User: The target is an mRNA interferase from Parcubacteria bacterium 34_609, and the binder is a 65-residue minibinder.

Target sequence: MMGYPKKGEIYLVNFDPTIGHEAKKKRPALIISNNIHNQYSPLVTVAPLSSNITKVYPFEVYVSKKSTGLNENSKIMIIQLRSVDQKRLINKIGNIEDNKIINQINKVISEHFDL

Starting binder: MSEEELIAVLEAFVPYASGKNGTEESMREYLRMSGFDEAEVDALVKALKKAKAKNAKYYKKAFKQ

In silico complex, binder last:
Amino acid sequence: MMGYPKKGEIYLVNFDPTIGHEAKKKRPALIISNNIHNQYSPLVTVAPLSSNITKVYPFEVYVSKKSTGLNENSKIMIIQLRSVDQKRLINKIGNIEDNKIINQINKVISEHFDL
Amino acid sequence: MSEEELIAVLEAFVPYASGKNGTEESMREYLRMSGFDEAEVDALVKALKKAKAKNAKYYKKAFKQ
Repeated sequence: MMGYPKKGEIYLVNFDPTIGHEAKKKRPALIISNNIHNQYSPLVTVAPLSSNITKVYPFEVYVSKKSTGLNENSKIMIIQLRSVDQKRLINKIGNIEDNKIINQINKVISEHFDL
Repeated sequence: MSEEELIAVLEAFVPYASGKNGTEESMREYLRMSGFDEAEVDALVKALKKAKAKNAKYYKKAFKQ
């Protein structure tokens, strides 16, 4: 393998459970699984993003287009994690390197579960 | 709790909360495989079940996709 998806990268992902003839739904998603997992498993864990930021729940994380490299401001729906085959990753479209956002993700998870 | 541990907890929870491919038993097993001891697993499962119950309306909406 020449490369693998890395934690913190944002990919356009095909979330259609059936590859083929059915209508396909493509959404941005953040790679949250660690890089040892990403390198050696056919699966990765992703959190979908949405540009519908009219309502951002306390357990969702707002991210600006500047911080992600995406075309629109978004929210990370971190409790909607999905384990997806890496073949469903279409192309990299962004990246999160800002430690404030990473810390906010951790804080949101911890507070949501009262941990 | 470390970032890696928080992610593992979330990974254990999501199949359970969605009602797809997840049960309380699968959540416990995932937590054990992630390195939590039995007392930690019991406490985490209790907290996770409580969170699902408190946020049932949200989870129904969130997992309709």

What does the site look like?

Model: It is a largely hydrophobic surface, formed by target helix residues such as Ile109 and Phe113 and loop residues such as Ile79 and Leu81, with polar groups nearby. The binder meets it with its first and third helices. Every structure and binding effect here is computed, with none measured.

User: In the first step, are V14I and K61T together predicted to make the binder less effective?

Model: Yes, far less effective. Val14, in the first helix, rests on the target's Leu81, while Lys61, in the third, has no lasting contact. The variant has no reliable modelled pose, and neither mutation can be singled out. The starting design remains the parent sequence.

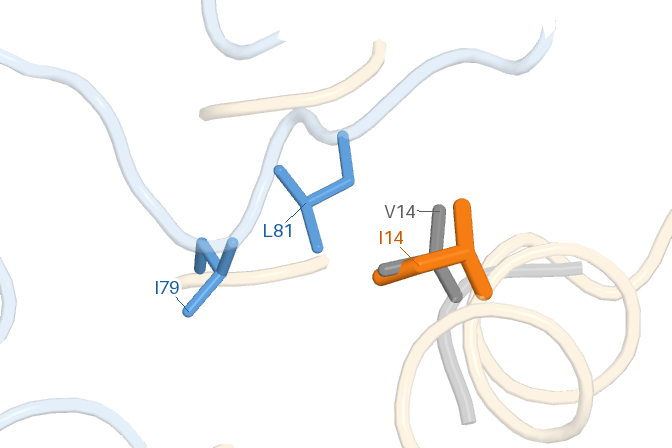
Close-up of V14I, with the old side chain in gray, the new one in orange and the target's Ile79 and Leu81 in blue. Dashes in these pictures mark polar contacts in a single prediction; the text counts only contacts that most of the models share.

User: Does L6T weaken or strengthen predicted binding?

Model: It weakens it. Leu6, in the first helix, lies against the target's Asn106, Ile109 and Ser110. Threonine adds a hydrogen bond to Asn106 but gives up Ser110, and the binder's Phe63 leaves the target's Gln80. In this background the new bond apparently fails to offset the lost packing, so the mutation is dropped.

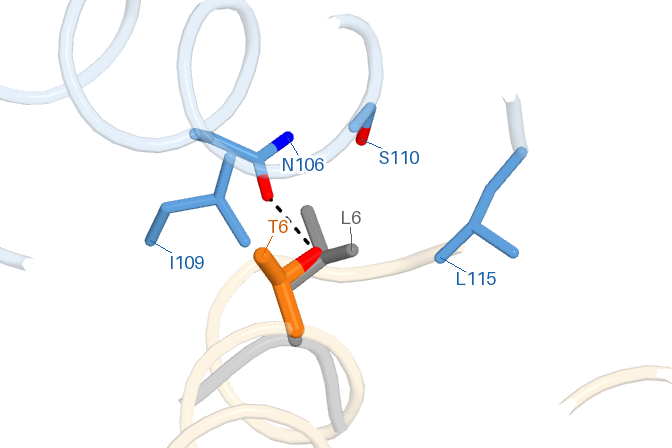
L6T beside the target's Asn106, Ile109, Ser110 and Leu115.

User: Is A51L expected to increase affinity?

Model: No, a large decrease is expected, and alanine stays. Ala51, in the third helix, sits against the target's Phe113. With leucine the binder cannot be placed with confidence, perhaps because there is room only for a small side chain.

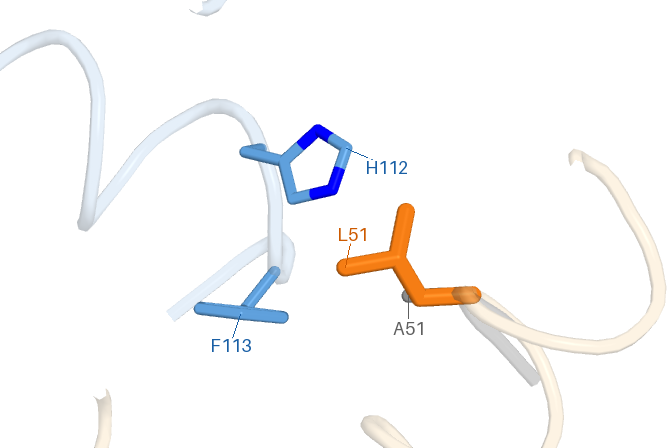
A51L overlaid on the parent's pose, near the target's His112 and Phe113.

User: Is the variant with F13D and A62V predicted to bind more strongly?

Model: No, it appears to bind far more weakly and is set aside. Phe13, in the first helix, meets the target's Phe113, and Ala62, in the third, touches its Gln80. No dependable pose emerges. Swapping an aromatic ring for a charge beside a hydrophobic surface is plausibly costly, though the valine may contribute too.

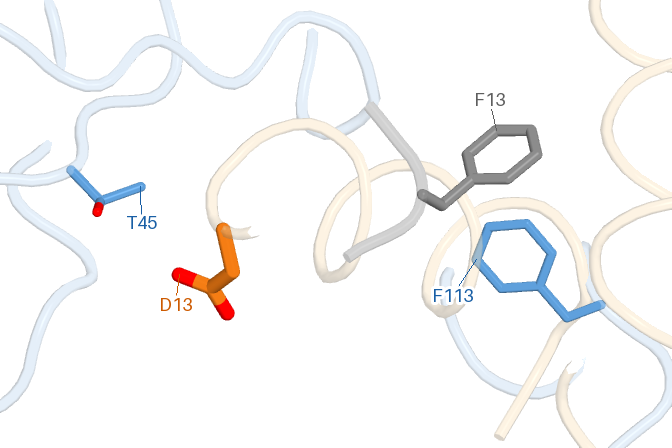
F13D overlaid on the parent's pose, with the target's Thr45 and Phe113.

User: Which direction does predicted affinity move with Y59R and A62L?

Model: Sharply downward, so neither is kept. The binder's Tyr59, in the third helix, leans on the target's Ile79 and hydrogen-bonds to its His112. Arginine might reproduce that pairing poorly, and leucine might crowd the spot where Ala62 meets the target's Gln80. The variant's pose is too uncertain to tell.

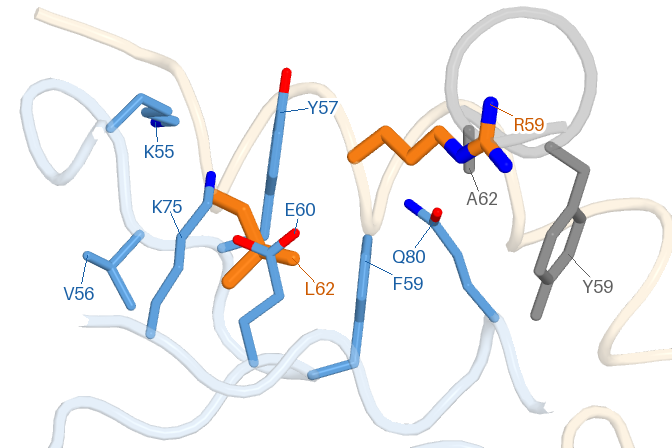
Y59R and A62L overlaid on the parent's pose, with target residues including Tyr57, Phe59, Glu60 and Gln80.

User: Is E3Y predicted to render the binder less effective?

Model: No, more effective. Glu3, early in the first helix, forms a salt bridge with the target's Lys7 and touches Asn106. Tyrosine instead packs against Lys7, Ile32, Ile102, Ile105 and Asn106, and hydrogen-bonds to the backbone of Ile32. A ring that covers these isoleucines while anchoring its hydroxyl seems worth more than the salt bridge, even though the binder's Leu6 and Phe63 lose touch with the target's Ser110 and Gln80, respectively. E3Y enters the parent sequence.

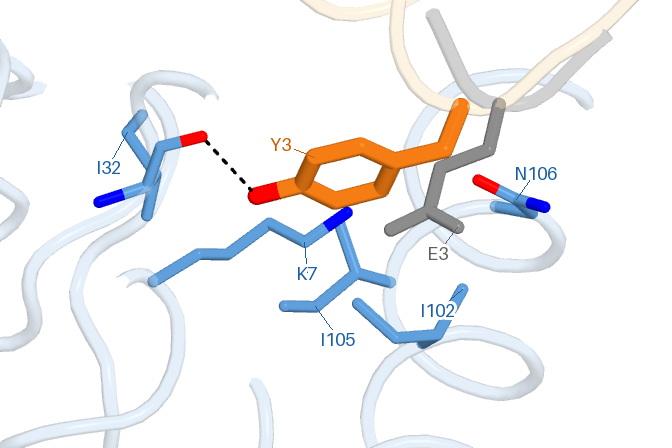
E3Y among the target's Lys7, Ile32, Ile102, Ile105 and Asn106.

User: Does Y3V weaken or strengthen binding in the predictions?

Model: It weakens it greatly, and Tyr3 stays. No trustworthy pose is found. Valine is hydrophobic, but probably too short to span the target's isoleucines, and it has no hydroxyl to offer the Ile32 backbone.

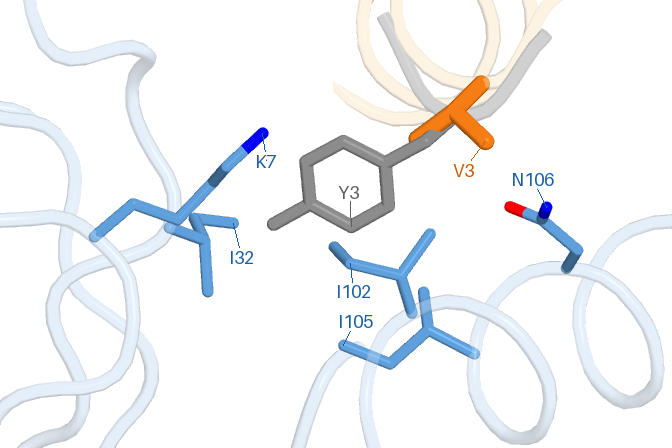
Y3V with the target's Lys7, Ile32, Ile102, Ile105 and Asn106.

User: Are Y3E and L6V together expected to increase affinity?

Model: No, a steep decrease is expected, and both are discarded. The pair removes the Tyr3 ring and shortens Leu6, which lies on the target's Asn106 and Ile109. Both could thin the packing of the first helix, but the placement is unreliable and their effects cannot be separated.

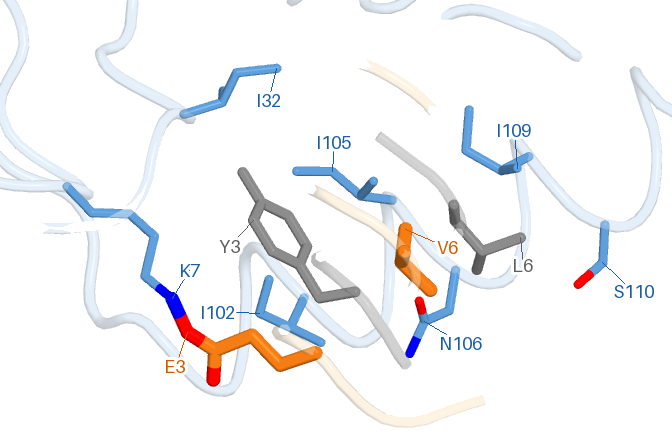
Y3E and L6V near target residues including Lys7, Ile32, Asn106 and Ile109.

User: Is the E11I variant predicted to bind more strongly?

Model: No, it appears to bind much more weakly, so the parent sequence stands. Glu11, in the first helix, hydrogen-bonds to the target's Thr45. Isoleucine cannot make that bond, which may be part of why the variant finds no convincing pose.

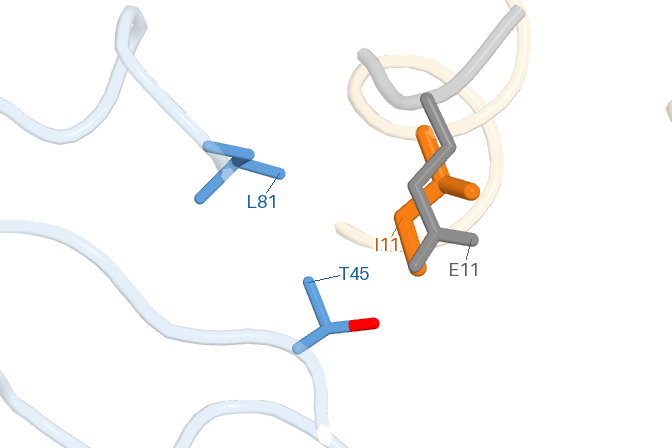
E11I next to the target's Thr45 and Leu81.

User: Which way does computed affinity move with Y58D?

Model: Far downward, and the mutation is dropped. Tyr58, in the third helix, nestles against the target's Tyr57, Phe59 and Ile79. Short, charged aspartate is likely a poor partner for these aromatic and aliphatic groups, and the modelled complex becomes uncertain.

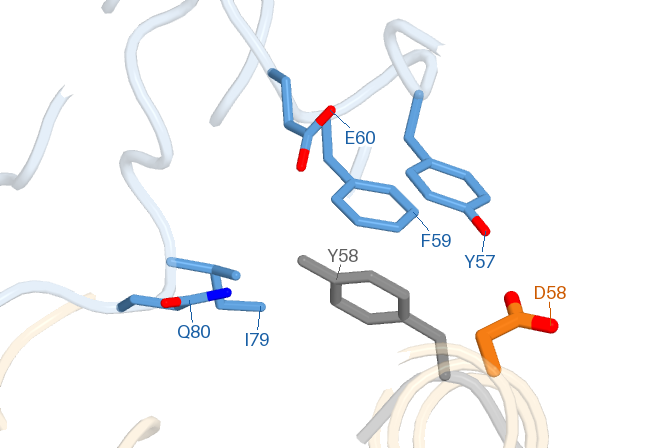
Y58D overlaid on the parent's pose, with the target's Tyr57, Phe59, Glu60, Ile79 and Gln80.

User: Does F13V make the binder less effective in the predictions?

Model: Yes, much less effective, and it is not kept. In the current parent sequence, Phe13 touches both Ile79 and Phe113 of the target. Valine gives no reliable pose, suggesting that hydrophobicity is not enough without the ring's size and shape.

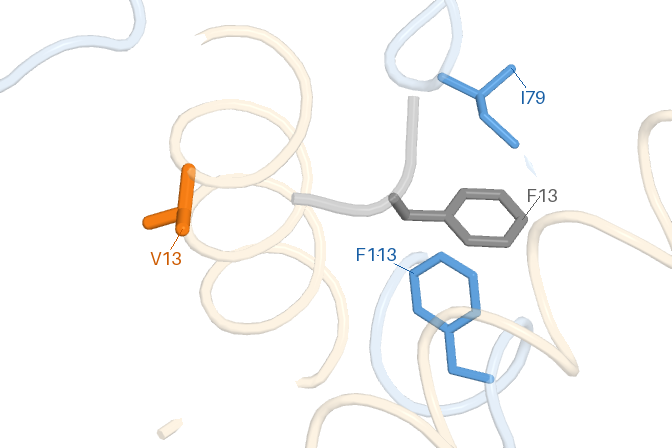
F13V overlaid on the parent's pose, beside the target's Ile79 and Phe113.

User: And does F13Y weaken or strengthen predicted binding?

Model: It weakens it severely, again leaving the pose in doubt. Tyrosine retains the ring and adds only a hydroxyl, which may find neither space nor a partner near the target's Ile79 and Phe113. The position seems to need a close, nonpolar fit, and Phe13 stays.

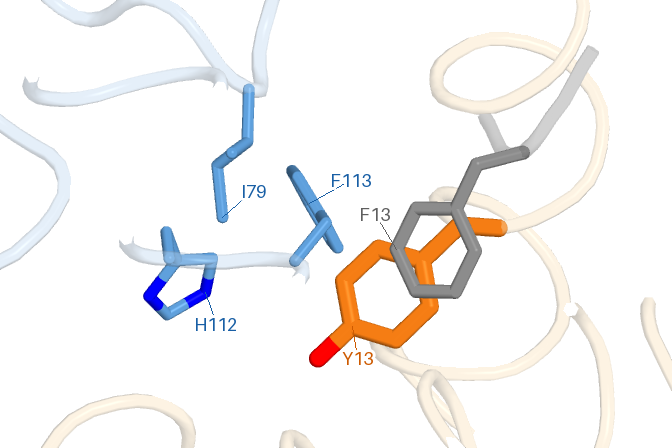
F13Y with the target's Ile79, His112 and Phe113.

User: Is L6T combined with K20E expected to increase affinity?

Model: Yes, an increase is expected, and both join the parent sequence. Thr6 keeps leucine's packing on the target's Asn106 and Ile109 and adds a hydrogen bond to Asn106. Binder position 20, in a loop, has no persistent contact as either lysine or glutamate.

Elsewhere, the binder's Tyr59 gains the target's Phe59, and Ala62 gains both Tyr57 and Phe59. The binder's Leu10 and Tyr58 leave the target's Ile79, and its Glu4 loses a salt bridge to the target's Lys7. L6T alone was predicted to weaken binding before Tyr3 arrived, so the gain could reflect the new background, K20E or both.

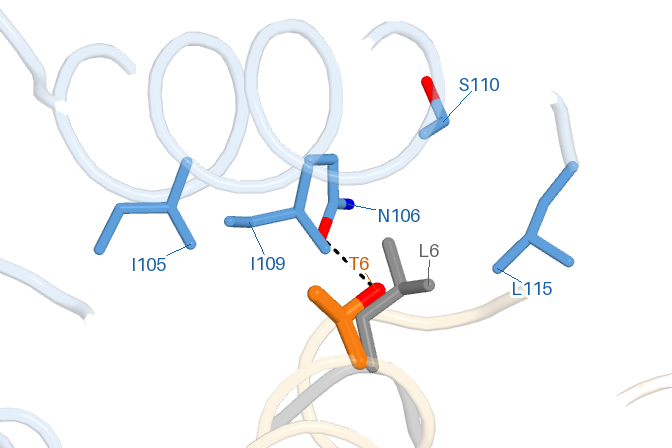
L6T with the target's Ile105, Asn106, Ile109, Ser110 and Leu115.

User: Is the F63W variant predicted to bind more strongly?

Model: No, it appears to bind far more weakly and is not carried forward. Phe63, late in the third helix, now rests on the target's Ile79, and tryptophan does too. The binder's Gln65 loses its hydrogen bond to the target's Glu60, so the larger ring may disturb the tail, though that hardly explains so large a drop.

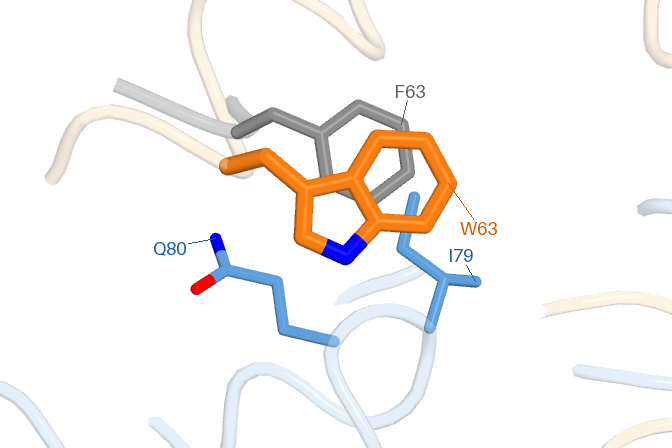
F63W near the target's Ile79 and Gln80.

User: Which direction does predicted affinity move with L44V?

Model: Upward, and L44V becomes part of the parent sequence. Leu44, in the third helix, contacts the target's Leu115. Valine preserves that contact, and the binder's Ala47 now reaches Leu115 too, while its Tyr59 leaves the target's Ile79. The shorter side chain may let the helix settle closer to the end of the target chain.

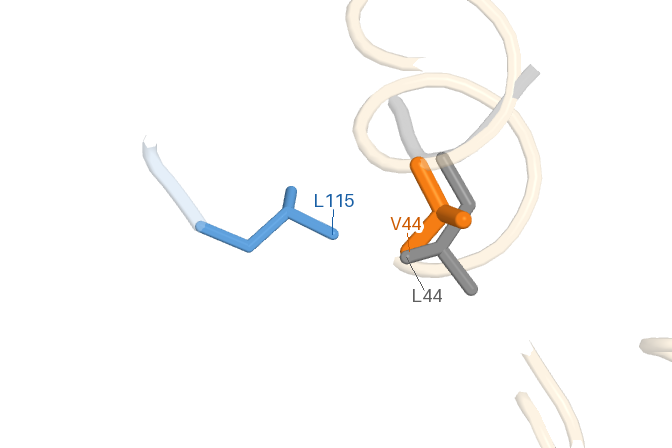
L44V beside the target's Leu115.

User: Is Y3E on its own predicted to render the binder less effective?

Model: Yes, far less effective, so tyrosine remains. Glutamate restores the salt bridge to the target's Lys7 but forfeits the packing on Ile102 and Ile105 and the hydrogen bond to the Ile32 backbone. Other contacts rearrange, with the binder's Val44 losing the target's Leu115. Once more, the ring seems to suit this spot better than a charge pair.

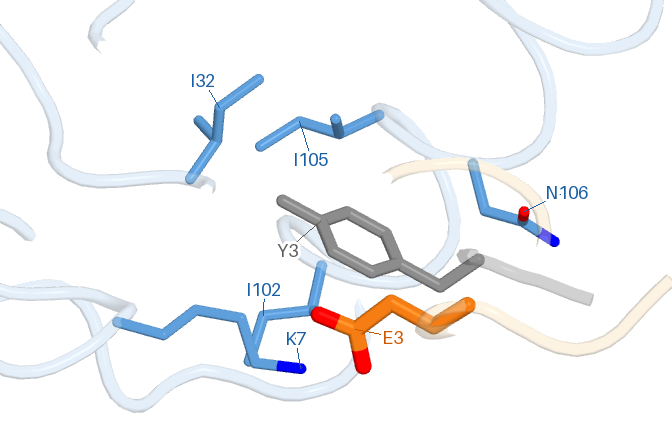
Y3E among the target's Lys7, Ile32, Ile102, Ile105 and Asn106.

User: Does F63V weaken or strengthen modelled binding?

Model: It weakens it greatly, and Phe63 is retained. Valine may fall short of the target's Ile79, though there is no dependable pose to confirm that. With both a larger and a smaller side chain faring poorly, phenylalanine looks well sized for the position.

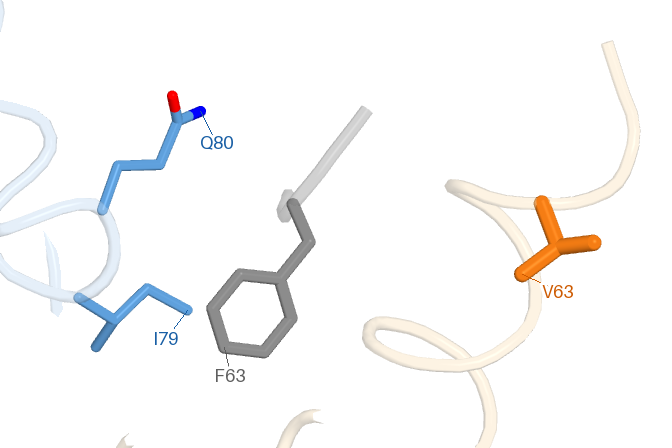
F63V overlaid on the parent's pose, with the target's Ile79 and Gln80.

User: Are S2D and E11M together expected to increase affinity?

Model: No, a large decrease is expected, and neither is adopted. Binder position 2, just before the first helix, only grazes the target's Asn106 as serine or aspartate. Glu11 by now rests on the target's Leu81, and methionine touches both Leu81 and Thr45. Among other shifts, the binder's Val14, Val44 and Tyr59 lose the target's Ile79, Leu115 and Phe59, respectively. Extra local contact need not improve the whole interface, although either mutation could be responsible.

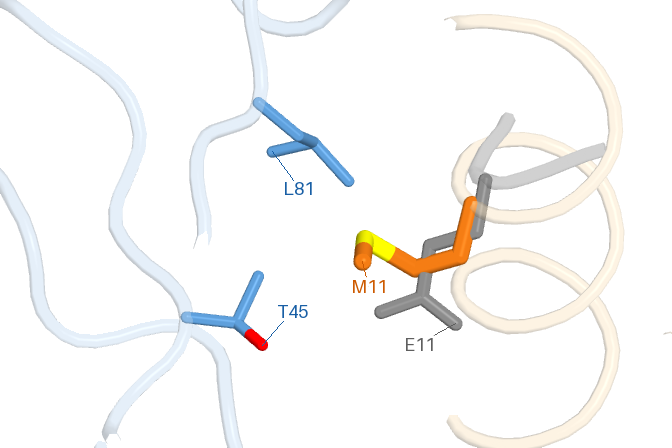
E11M with the target's Thr45 and Leu81.

User: Is the E11G variant predicted to bind more strongly?

Model: No, it appears to bind much more weakly, and Glu11 stays. Glycine scarcely brushes the target's Leu81 and may loosen the helix. The binder's Ile7 gains the target's Ile32, but Tyr3 loses its hydrogen bond to that residue's backbone, Val44 loses the target's Leu115, and Ala62 loses the target's Tyr57. Across the variants tried, the position seems to prefer glutamate's combination of length and polarity.

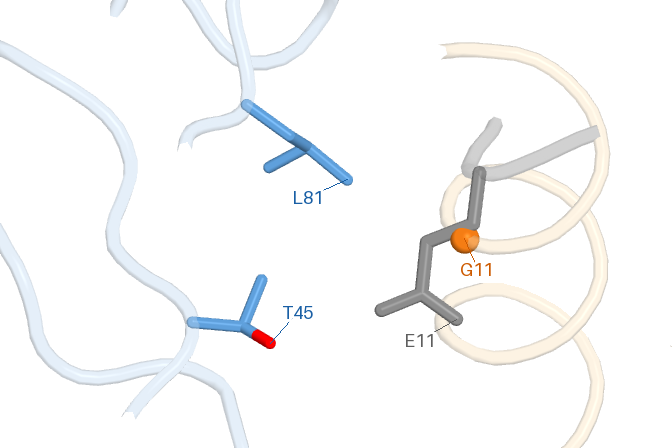
E11G near the target's Thr45 and Leu81.

User: Which design comes out best, and what does this target want from a binder?

Model: The best carries E3Y, L6T, K20E and L44V. It is predicted to bind far better than the starting design, with a confidently modelled interface.

Final binder: MSYEETIAVLEAFVPYASGENGTEESMREYLRMSGFDEAEVDAVVKALKKAKAKNAKYYKKAFKQ

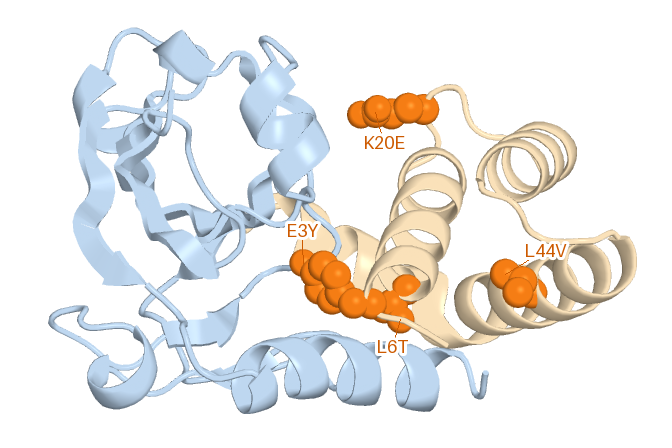
The whole final complex, with the target in pale blue, the binder in pale orange and the side chains that differ from the start as orange spheres.

On the binder's first helix, the predictions favor tyrosine at position 3, covering the target's Ile102 and Ile105 and hydrogen-bonding to its Ile32 backbone. They also favor phenylalanine at 13, against the target's Phe113, and glutamate at 11, beside its Leu81. Thr6 bonds to the target's Asn106, but is favored only in the company of Tyr3 and Glu20. Leu10, never varied, supplies hydrophobic packing on the target's Ile78, Leu81 and Ile109.

On the third helix, they favor compact side chains at 44 and 51: valine by the target's Leu115 and alanine by its Phe113. Aromatic rings carry the far end, with Tyr58 on the target's Tyr57 and Phe59, and Phe63 on its Ile79. Tyr59 hydrogen-bonds to the target's His112, though it is never changed alone.

The predictions argue against replacing the rings at 3, 13, 58 and 63 with short or acidic side chains, adding bulk at 51, and trading Glu11 for a nonpolar residue or glycine. Even aromatic swaps such as F13Y and F63W are disfavored, so the exact fit of a ring appears to matter as much as its chemistry.